Scientist: The target is an ANTAR domain-containing protein from Actinomycetes: MNDDDQEFVEHWCMQVGTRAVSGSPLLGLAGLCLGHTARRFGHLSDEALALAQSLAARAEVDPSDVDGRALDGLDDVRSFLHLW

The starting antibody Fv, numbered sequentially along each chain, is: VH: EVQLQESGPSLVKPSQTLSLTCSVTGDSRESDSTSWIRKFPGNKLEYMGYINYFGIANYHPSLKSRISITRDTSKNQYYLQLNSVTTEDTATYYCARGRAKYWGQGTSVTVSS VL: DIVLTQSPATLSVTPGDSVSLSCRASQSVGNSLHWYQQKSHESPRLLIKYAKYLSSGIPSRFSGSGSGTDFTLSINSVETEDFGMYFCQQDYRGPPTFGGGTKLEIK

This is the structural model for those sequences.
Amino acid sequence: MNDDDQEFVEHWCMQVGTRAVSGSPLLGLAGLCLGHTARRFGHLSDEALALAQSLAARAEVDPSDVDGRALDGLDDVRSFLHLW
Amino acid sequence: EVQLQESGPSLVKPSQTLSLTCSVTGDSRESDSTSWIRKFPGNKLEYMGYINYFGIANYHPSLKSRISITRDTSKNQYYLQLNSVTTEDTATYYCARGRAKYWGQGTSVTVSS
Amino acid sequence: DIVLTQSPATLSVTPGDSVSLSCRASQSVGNSLHWYQQKSHESPRLLIKYAKYLSSGIPSRFSGSGSGTDFTLSINSVETEDFGMYFCQQDYRGPPTFGGGTKLEIK
């Protein structure tokens, strides 16, 4: 696993997570994938971290907007990056 | 509908280990983290740490050398262990879930000789 | 750690007054700022999540505003059950931290 793989995954998550329409399952998936990325690589860019936080906040406020996988994703980000 | 209840001793002597249990009942999101939070005399709240659904814990840096948060998923219980307590650890201790939406009623712990 | 400074420390009001409580963060927390009420001998109660969204069961006289570093909790027409402590809390970065609280008391 190398830096190119992480950059590719983060880029995909950023594209999907910022562009998918409200209610799309891709929003929850993008959040979850950022969690898996943090678990695997031990690091996220500041932009990816901000997206994970944003998707989780939307899911907490309205689960029909972003599904709960975004909450799971943020939990992973915080745990594996030792952030909170 | 999730319910949390803290239990443990109300009095602990300095240098001993404080051990508390959080019992969780009712519907709860499986992936949710369980946190320990304490309130000191004078209304100061401190987030002590959490344990996630993978069983990975994260601790406040000031407590990291003497805190342990663990769980038993078969009993749906979460445990706080705080070593080498002093009178400064006198507080009401809470467990919480749902990113601190659901709180237990709290348990008062006094550290005194 | 992100420091949350609440002001005033104590706010004395008569029921029916409208009030605002301030929370200021030492660095930006985006919208990841939450408000709790704690009455004597009770656990904290979540009032508002993400700066402005009322938690379920919270009366509409409570509202929140702000983003970044400056946040406000407003209570329109304080009722007798509203007296107690109010805390802000961030979970944006680093350990979650709480403000020192504002005591809302009867004048």

Colleague: All structures and outcomes here come from computer predictions, not measurements.

Scientist: What does heavy-chain Tyr50Trp do?

Colleague: It is expected to hurt. This CDR-H2 tyrosine rests against the target's Trp84, and with tryptophan there the complex has no reliable predicted arrangement. The larger ring may not fit beside Trp84.

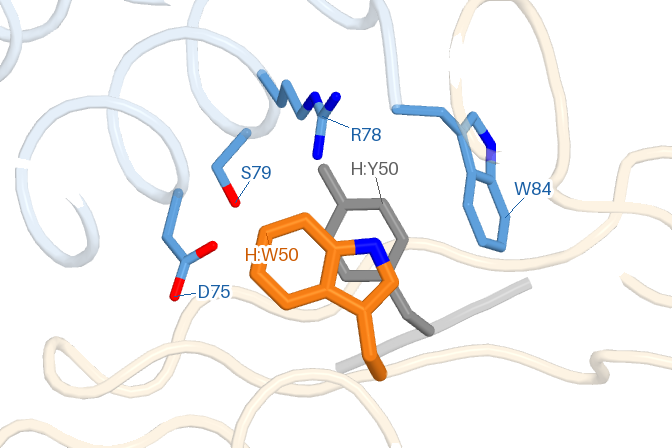
Heavy-chain Tyr50Trp near target Asp75, Arg78, Ser79 and Trp84, with the old side chain in gray, the new one in orange and target residues in blue. Dashes in these pictures mark polar contacts in a single prediction; the text goes by what most predictions agree on, which may be fewer bonds.

Scientist: And light-chain Pro95Met, in CDR-L3?

Colleague: That is expected to hurt badly. The proline also lies against target Trp84, and the methionine variant cannot be placed with confidence. Proline restrains the backbone, so a flexible replacement may cost the loop its shape as well as the contact.

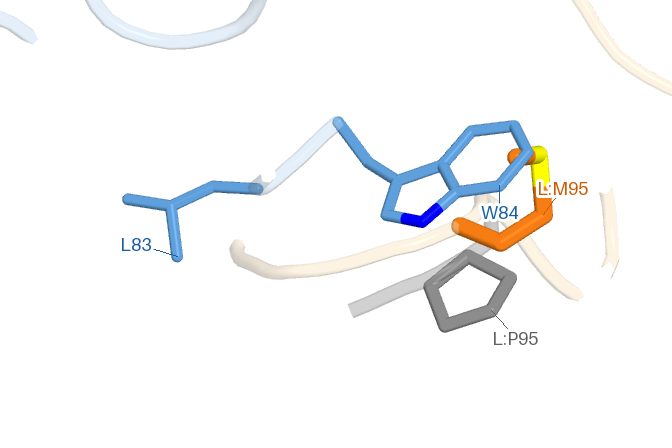
Light-chain Pro95Met, laid onto the earlier design's pose, with target Leu83 and Trp84.

Scientist: What about heavy-chain Phe54Tyr?

Colleague: This change is expected to help, and the variant becomes the baseline. The CDR-H2 phenylalanine touches target Asp76 and Phe80. Tyrosine keeps the Phe80 contact and makes a hydrogen bond to target Arg39. A ring with a hydroxyl probably suits a spot where an aromatic surface borders charged residues.

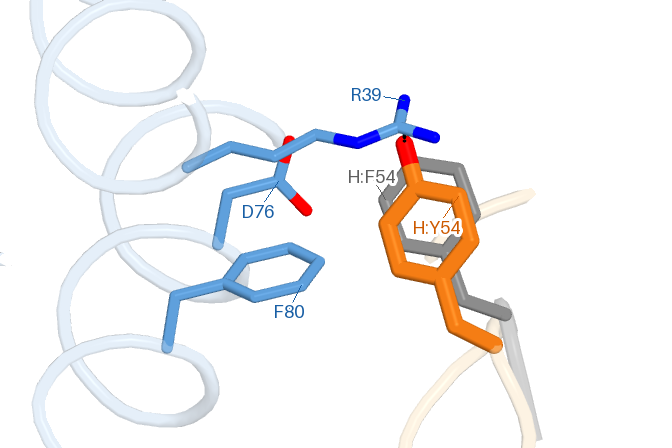
Heavy-chain Phe54Tyr with target Arg39, Asp76 and Phe80.

Scientist: Suppose heavy-chain Asn58Ile and Ala100Asp come together.

Colleague: The pair is expected to make little difference, so the baseline stays. In CDR-H2, Asn58 hydrogen-bonds to the backbone of target Leu83 and touches Trp84. Isoleucine gives up that bond and lies against His82 and Trp84. Position 100, in CDR-H3, has no consistent contact either way. Elsewhere, light-chain Lys49 gains a salt bridge to target Glu60 while heavy-chain Arg29 loses one to Asp75, so gains and losses may cancel.

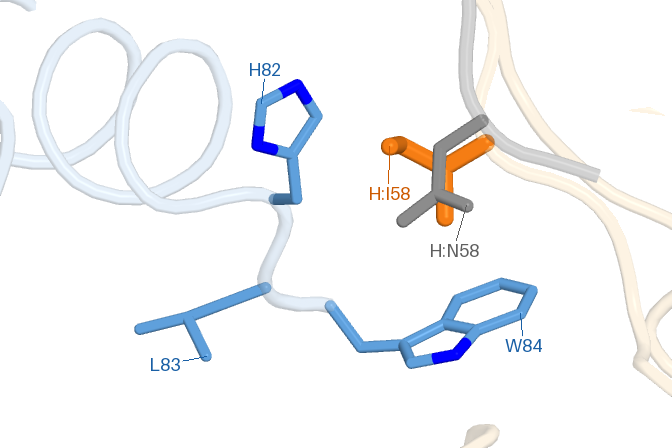
Heavy-chain Asn58Ile with target His82, Leu83 and Trp84.

Scientist: How does light-chain Tyr53Trp fare?

Colleague: It is expected to hurt. Both rings sit against target Val61 from CDR-L2, so the added bulk reaches no new partner. The contacts do not really explain the decline.

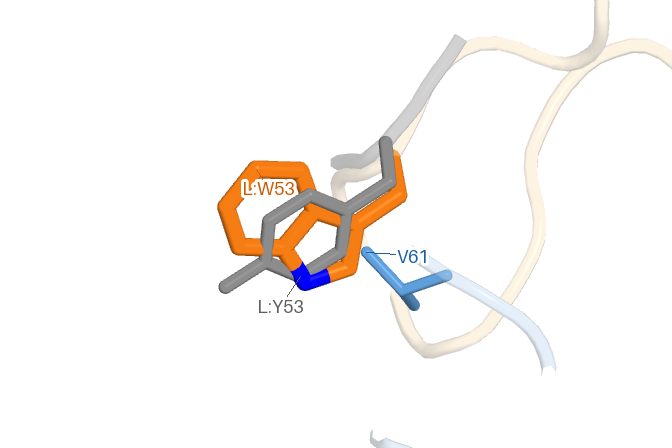
Light-chain Tyr53Trp with target Val61.

Scientist: And light-chain Tyr50Val, in the same loop?

Colleague: Expect that to hurt a great deal. The tyrosine covers target Ala57, Glu60 and Val61 and hydrogen-bonds to Glu60. With valine, no dependable pose emerges. It lacks both the reach and the hydroxyl, and presumably cannot span that stretch of helix.

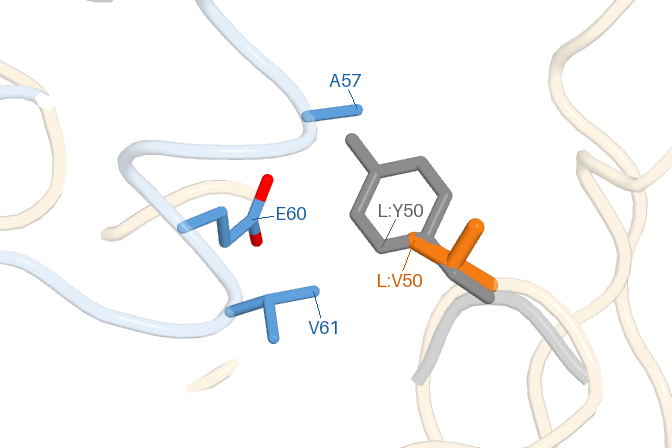
Light-chain Tyr50Val, laid onto the earlier design's pose, with target Ala57, Glu60 and Val61.

Scientist: What happens with heavy-chain Ser31Val plus Arg99Phe?

Colleague: Together they are expected to hurt severely. Ser31, in CDR-H1, hydrogen-bonds to target Asp72, and Arg99, in CDR-H3, lies against target Arg78 despite their like charges. The variant's placement is too uncertain to read new contacts. Two hydrophobic groups may be a poor match for this charged surface, but their effects cannot be separated.

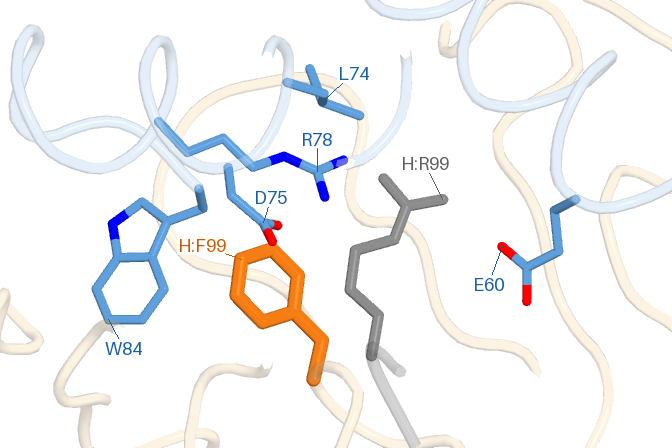
Heavy-chain Arg99Phe with target Glu60, Leu74, Asp75, Arg78 and Trp84.

Scientist: What about heavy-chain Arg99Glu with light-chain Lys49Val?

Colleague: This variant is also expected to hurt severely, and it has no trustworthy pose. Glutamate might seem a natural partner for target Arg78, but the acidic Glu60 and Asp75 are nearby, and Arg99 forms salt bridges with both in the starting design. Valine, meanwhile, cannot make the hydrogen bond from framework Lys49 to the Glu60 backbone. Either change could be responsible.

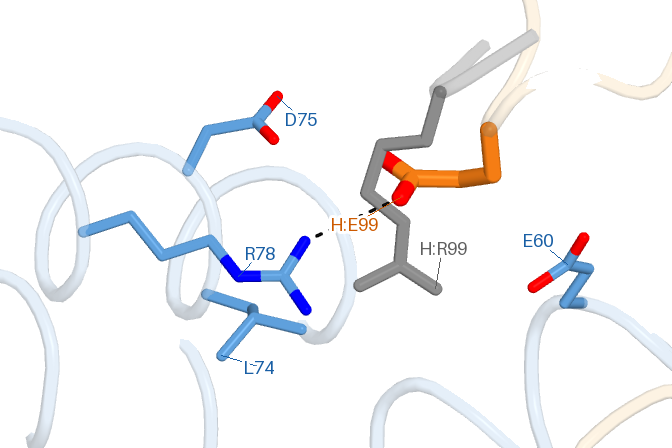
Heavy-chain Arg99Glu with target Glu60, Leu74, Asp75 and Arg78.

Scientist: Does heavy-chain Tyr59Trp change anything?

Colleague: It is expected to be about neutral, and it is not kept. Either ring at this CDR-H2 position only grazes target Trp84, so the side chain probably matters little to the interface.

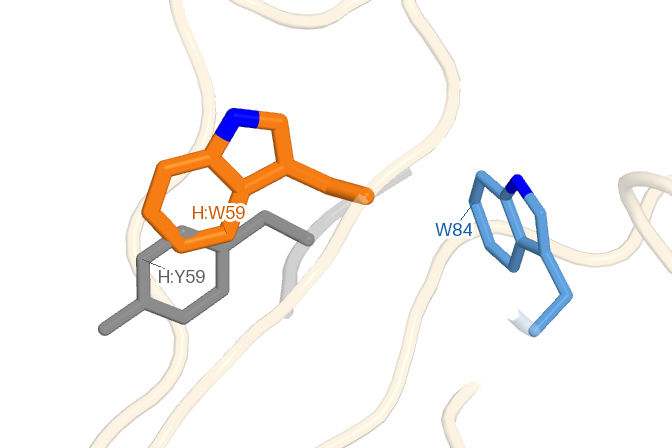
Heavy-chain Tyr59Trp with target Trp84.

Scientist: How about heavy-chain Tyr53Lys together with light-chain Tyr53His?

Colleague: That combination is expected to help, and both changes enter the baseline. The heavy-chain tyrosine, in CDR-H2, has no stable contact, whereas lysine brushes target Asp72 and Asp76, where positive charge is plausibly welcome. The light-chain histidine keeps the Val61 contact with a smaller ring. Heavy-chain Tyr54 also settles against Asp76, although light-chain Tyr50 loses its hydrogen bond to Glu60. Neither change can take the credit alone.

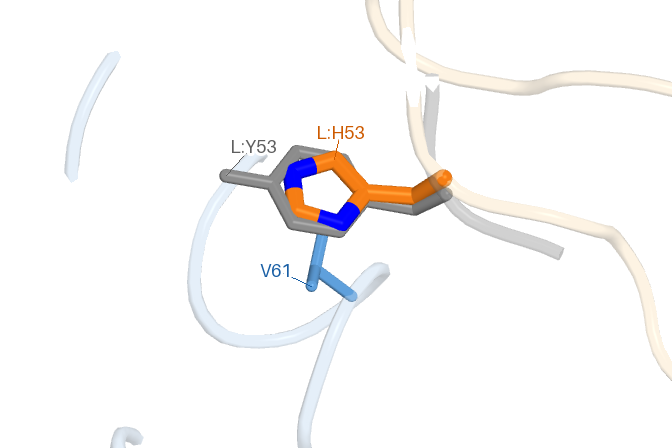
Light-chain Tyr53His with target Val61.

Scientist: And heavy-chain Arg29Ser with Arg99Phe?

Colleague: They are expected to hurt. Arg29, in CDR-H1, touches target Leu71 and forms salt bridges with Asp72 and Asp75, all of which serine loses. Phe99 only skims Asp75 and Arg78, where the arginine lay against Arg78. Heavy-chain Lys53 picks up a salt bridge to Asp72, but that seems too little to offset removing two positive charges beside an acidic patch.

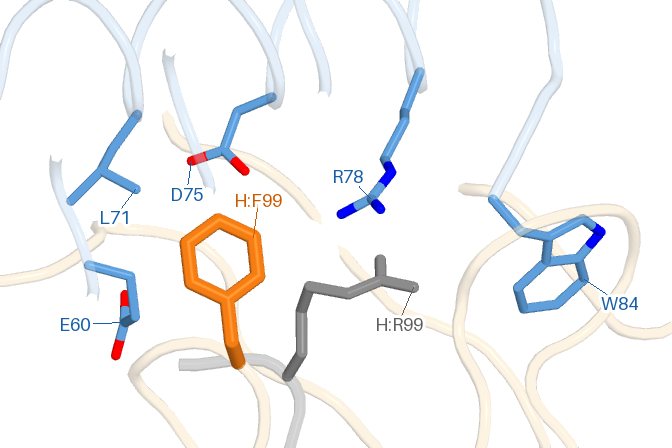
Heavy-chain Arg99Phe with target Glu60, Leu71, Asp75, Arg78 and Trp84.

Scientist: What comes of heavy-chain Ser31Ala and light-chain Pro96Ala?

Colleague: The two are expected to hurt a lot. Ala31 has no hydroxyl to bond with target Asp72. In CDR-L3, Pro96 sits against target Trp84, which alanine hardly reaches. Heavy-chain Asn58 also slips off Trp84, and heavy-chain Lys101 loses a salt bridge to Glu60. Despite some new contacts, the variant appears to loosen separate parts of the interface at once.

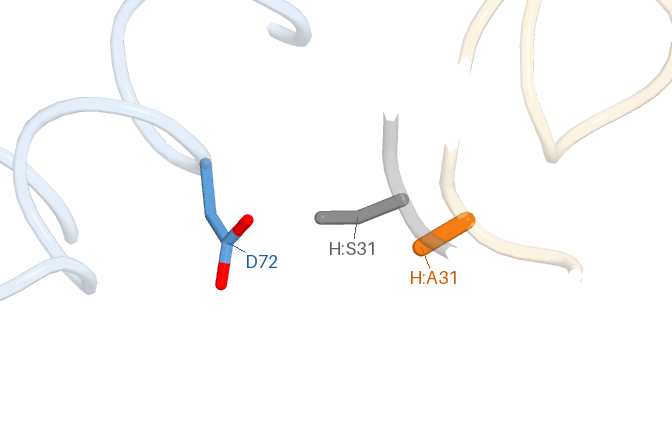
Heavy-chain Ser31Ala with target Asp72.

Scientist: Take heavy-chain Arg99Phe with light-chain Pro96Met.

Colleague: This pairing is expected to hurt. Phe99 again makes only glancing contact with target Asp75 and Arg78. Met96 keeps the proline's Trp84 contact and reaches Arg78, and light-chain Asp91 gains a salt bridge to Arg78. However, heavy-chain Tyr50 loses its hydrogen bond to the backbone of target Leu83. The longer side chain may disturb the fit around the target's tail, though the lost arginine could matter too.

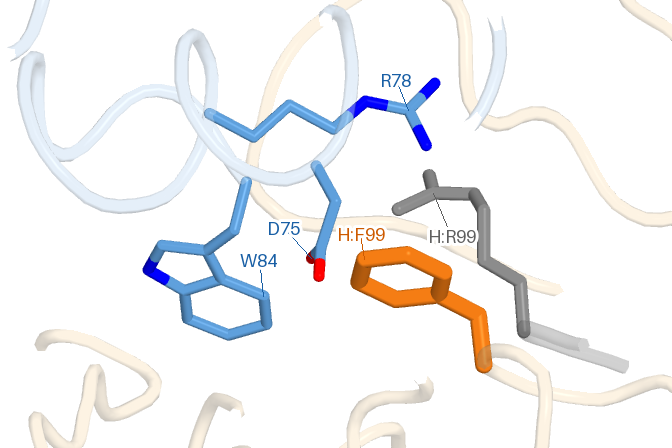
Heavy-chain Arg99Phe with target Asp75, Arg78 and Trp84.

Scientist: What does light-chain Pro96Trp do alone?

Colleague: It is expected to hurt. Like methionine, tryptophan touches target Arg78 as well as Trp84, and the bond from heavy-chain Tyr50 to Leu83 again disappears. Heavy-chain Arg99 also comes away from Arg78, while contacts with Glu60 are reshuffled. Since variants with smaller and larger residues both decline, proline's particular shape seems to count for more than contact area.

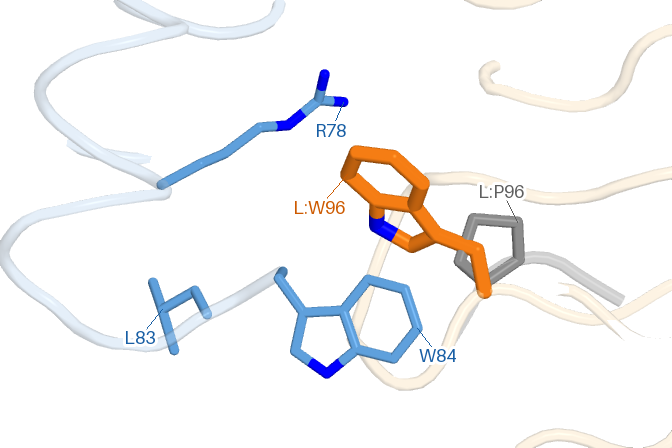
Light-chain Pro96Trp with target Arg78, Leu83 and Trp84.

Scientist: And light-chain Pro95Met on the present baseline?

Colleague: Here too it is expected to hurt, though less sharply. Methionine only just reaches target Trp84, where proline sits against it. Heavy-chain Asn58 loses its Trp84 contact, and heavy-chain Tyr50 its bond to Leu83. That suggests this proline helps seat the target's tail against both chains.

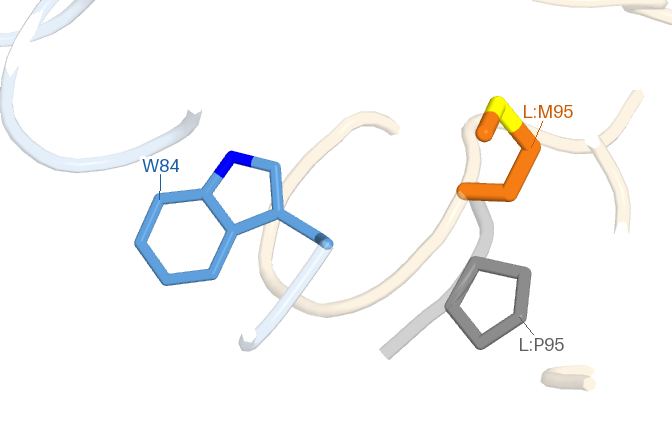
Light-chain Pro95Met with target Trp84.

Scientist: What about light-chain Ser32His?

Colleague: It is expected to help, giving a new baseline. The CDR-L1 serine has no lasting contact, but histidine reaches target Gln53. Light-chain Tyr92 also comes to rest against Gln53, light-chain Arg93 hydrogen-bonds to it, and light-chain Tyr50 regains its bond to Glu60. The polar ring probably fills a gap and steadies its neighbors along this helix.

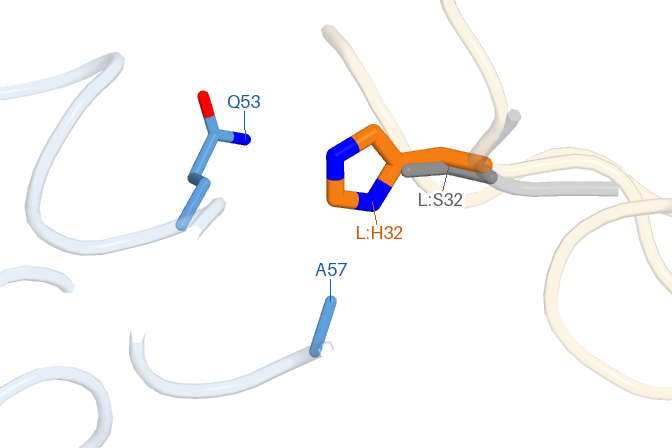
Light-chain Ser32His with target Gln53 and Ala57.

Scientist: And heavy-chain Asn52Ser with Asn58Ile?

Colleague: They are expected to leave things much as they are, so neither is kept. Serine preserves the hydrogen bond from CDR-H2 position 52 to target Ser79. Ile58 again trades the Leu83 backbone bond for contact with His82 while staying on Trp84. Both exchanges look roughly even.

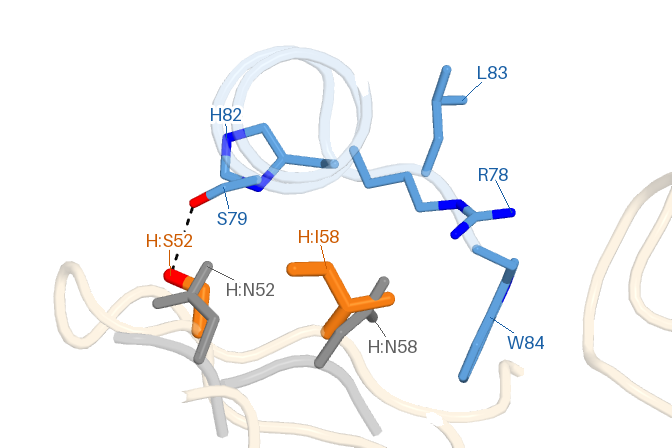
Heavy-chain Asn58Ile and Asn52Ser with target Arg78, Ser79, His82, Leu83 and Trp84.

Scientist: Which design comes out best overall?

Colleague: The one carrying heavy-chain Tyr53Lys and Phe54Tyr with light-chain Ser32His and Tyr53His. It is predicted to be far better than the start, with moderate confidence in its interface. Its sequence is: VH: EVQLQESGPSLVKPSQTLSLTCSVTGDSRESDSTSWIRKFPGNKLEYMGYINKYGIANYHPSLKSRISITRDTSKNQYYLQLNSVTTEDTATYYCARGRAKYWGQGTSVTVSS VL: DIVLTQSPATLSVTPGDSVSLSCRASQSVGNHLHWYQQKSHESPRLLIKYAKHLSSGIPSRFSGSGSGTDFTLSINSVETEDFGMYFCQQDYRGPPTFGGGTKLEIK

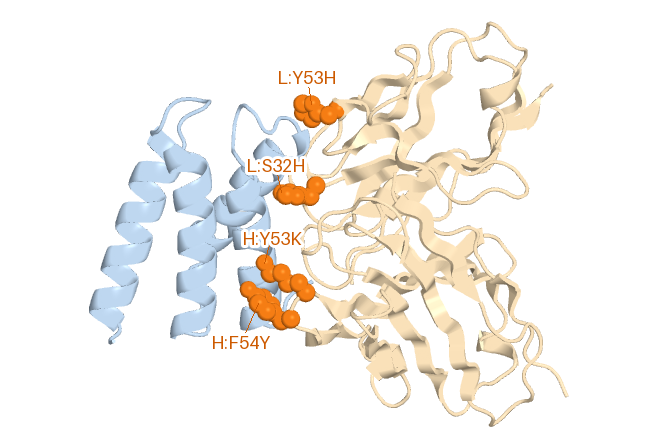
The whole final complex, with the target in pale blue, the binder in pale orange and the side chains that differ from the start as orange spheres.

Scientist: So what does this target want from a binder?

Colleague: The predictions favor a close fit around target Trp84, built from heavy-chain Tyr47, Tyr50 and Asn58 and light-chain Pro95 and Pro96. Isoleucine appears tolerable at heavy-chain 58.

Along the target helix bearing Gln53, Ala57, Glu60 and Val61, they favor rings that can also hydrogen-bond: light-chain His32, Tyr50, His53 and Tyr92, supported by light-chain Arg93.

Facing target Asp72, Asp75 and Asp76, they favor positive or polar heavy-chain residues. Arg29 supplies salt bridges, Asn52 bonds to nearby Ser79, and Tyr54 lies against Phe80, with its hydrogen bond going to Asp76 in the final design. Heavy-chain Ser31, Lys53 and Arg99 look worth keeping, although each is changed only alongside another residue.

They disfavor replacing either light-chain CDR-L3 proline, shrinking light-chain Tyr50 to valine, putting tryptophan at heavy-chain 50 or light-chain 53, and stripping positive charge from beside the target's acidic residues.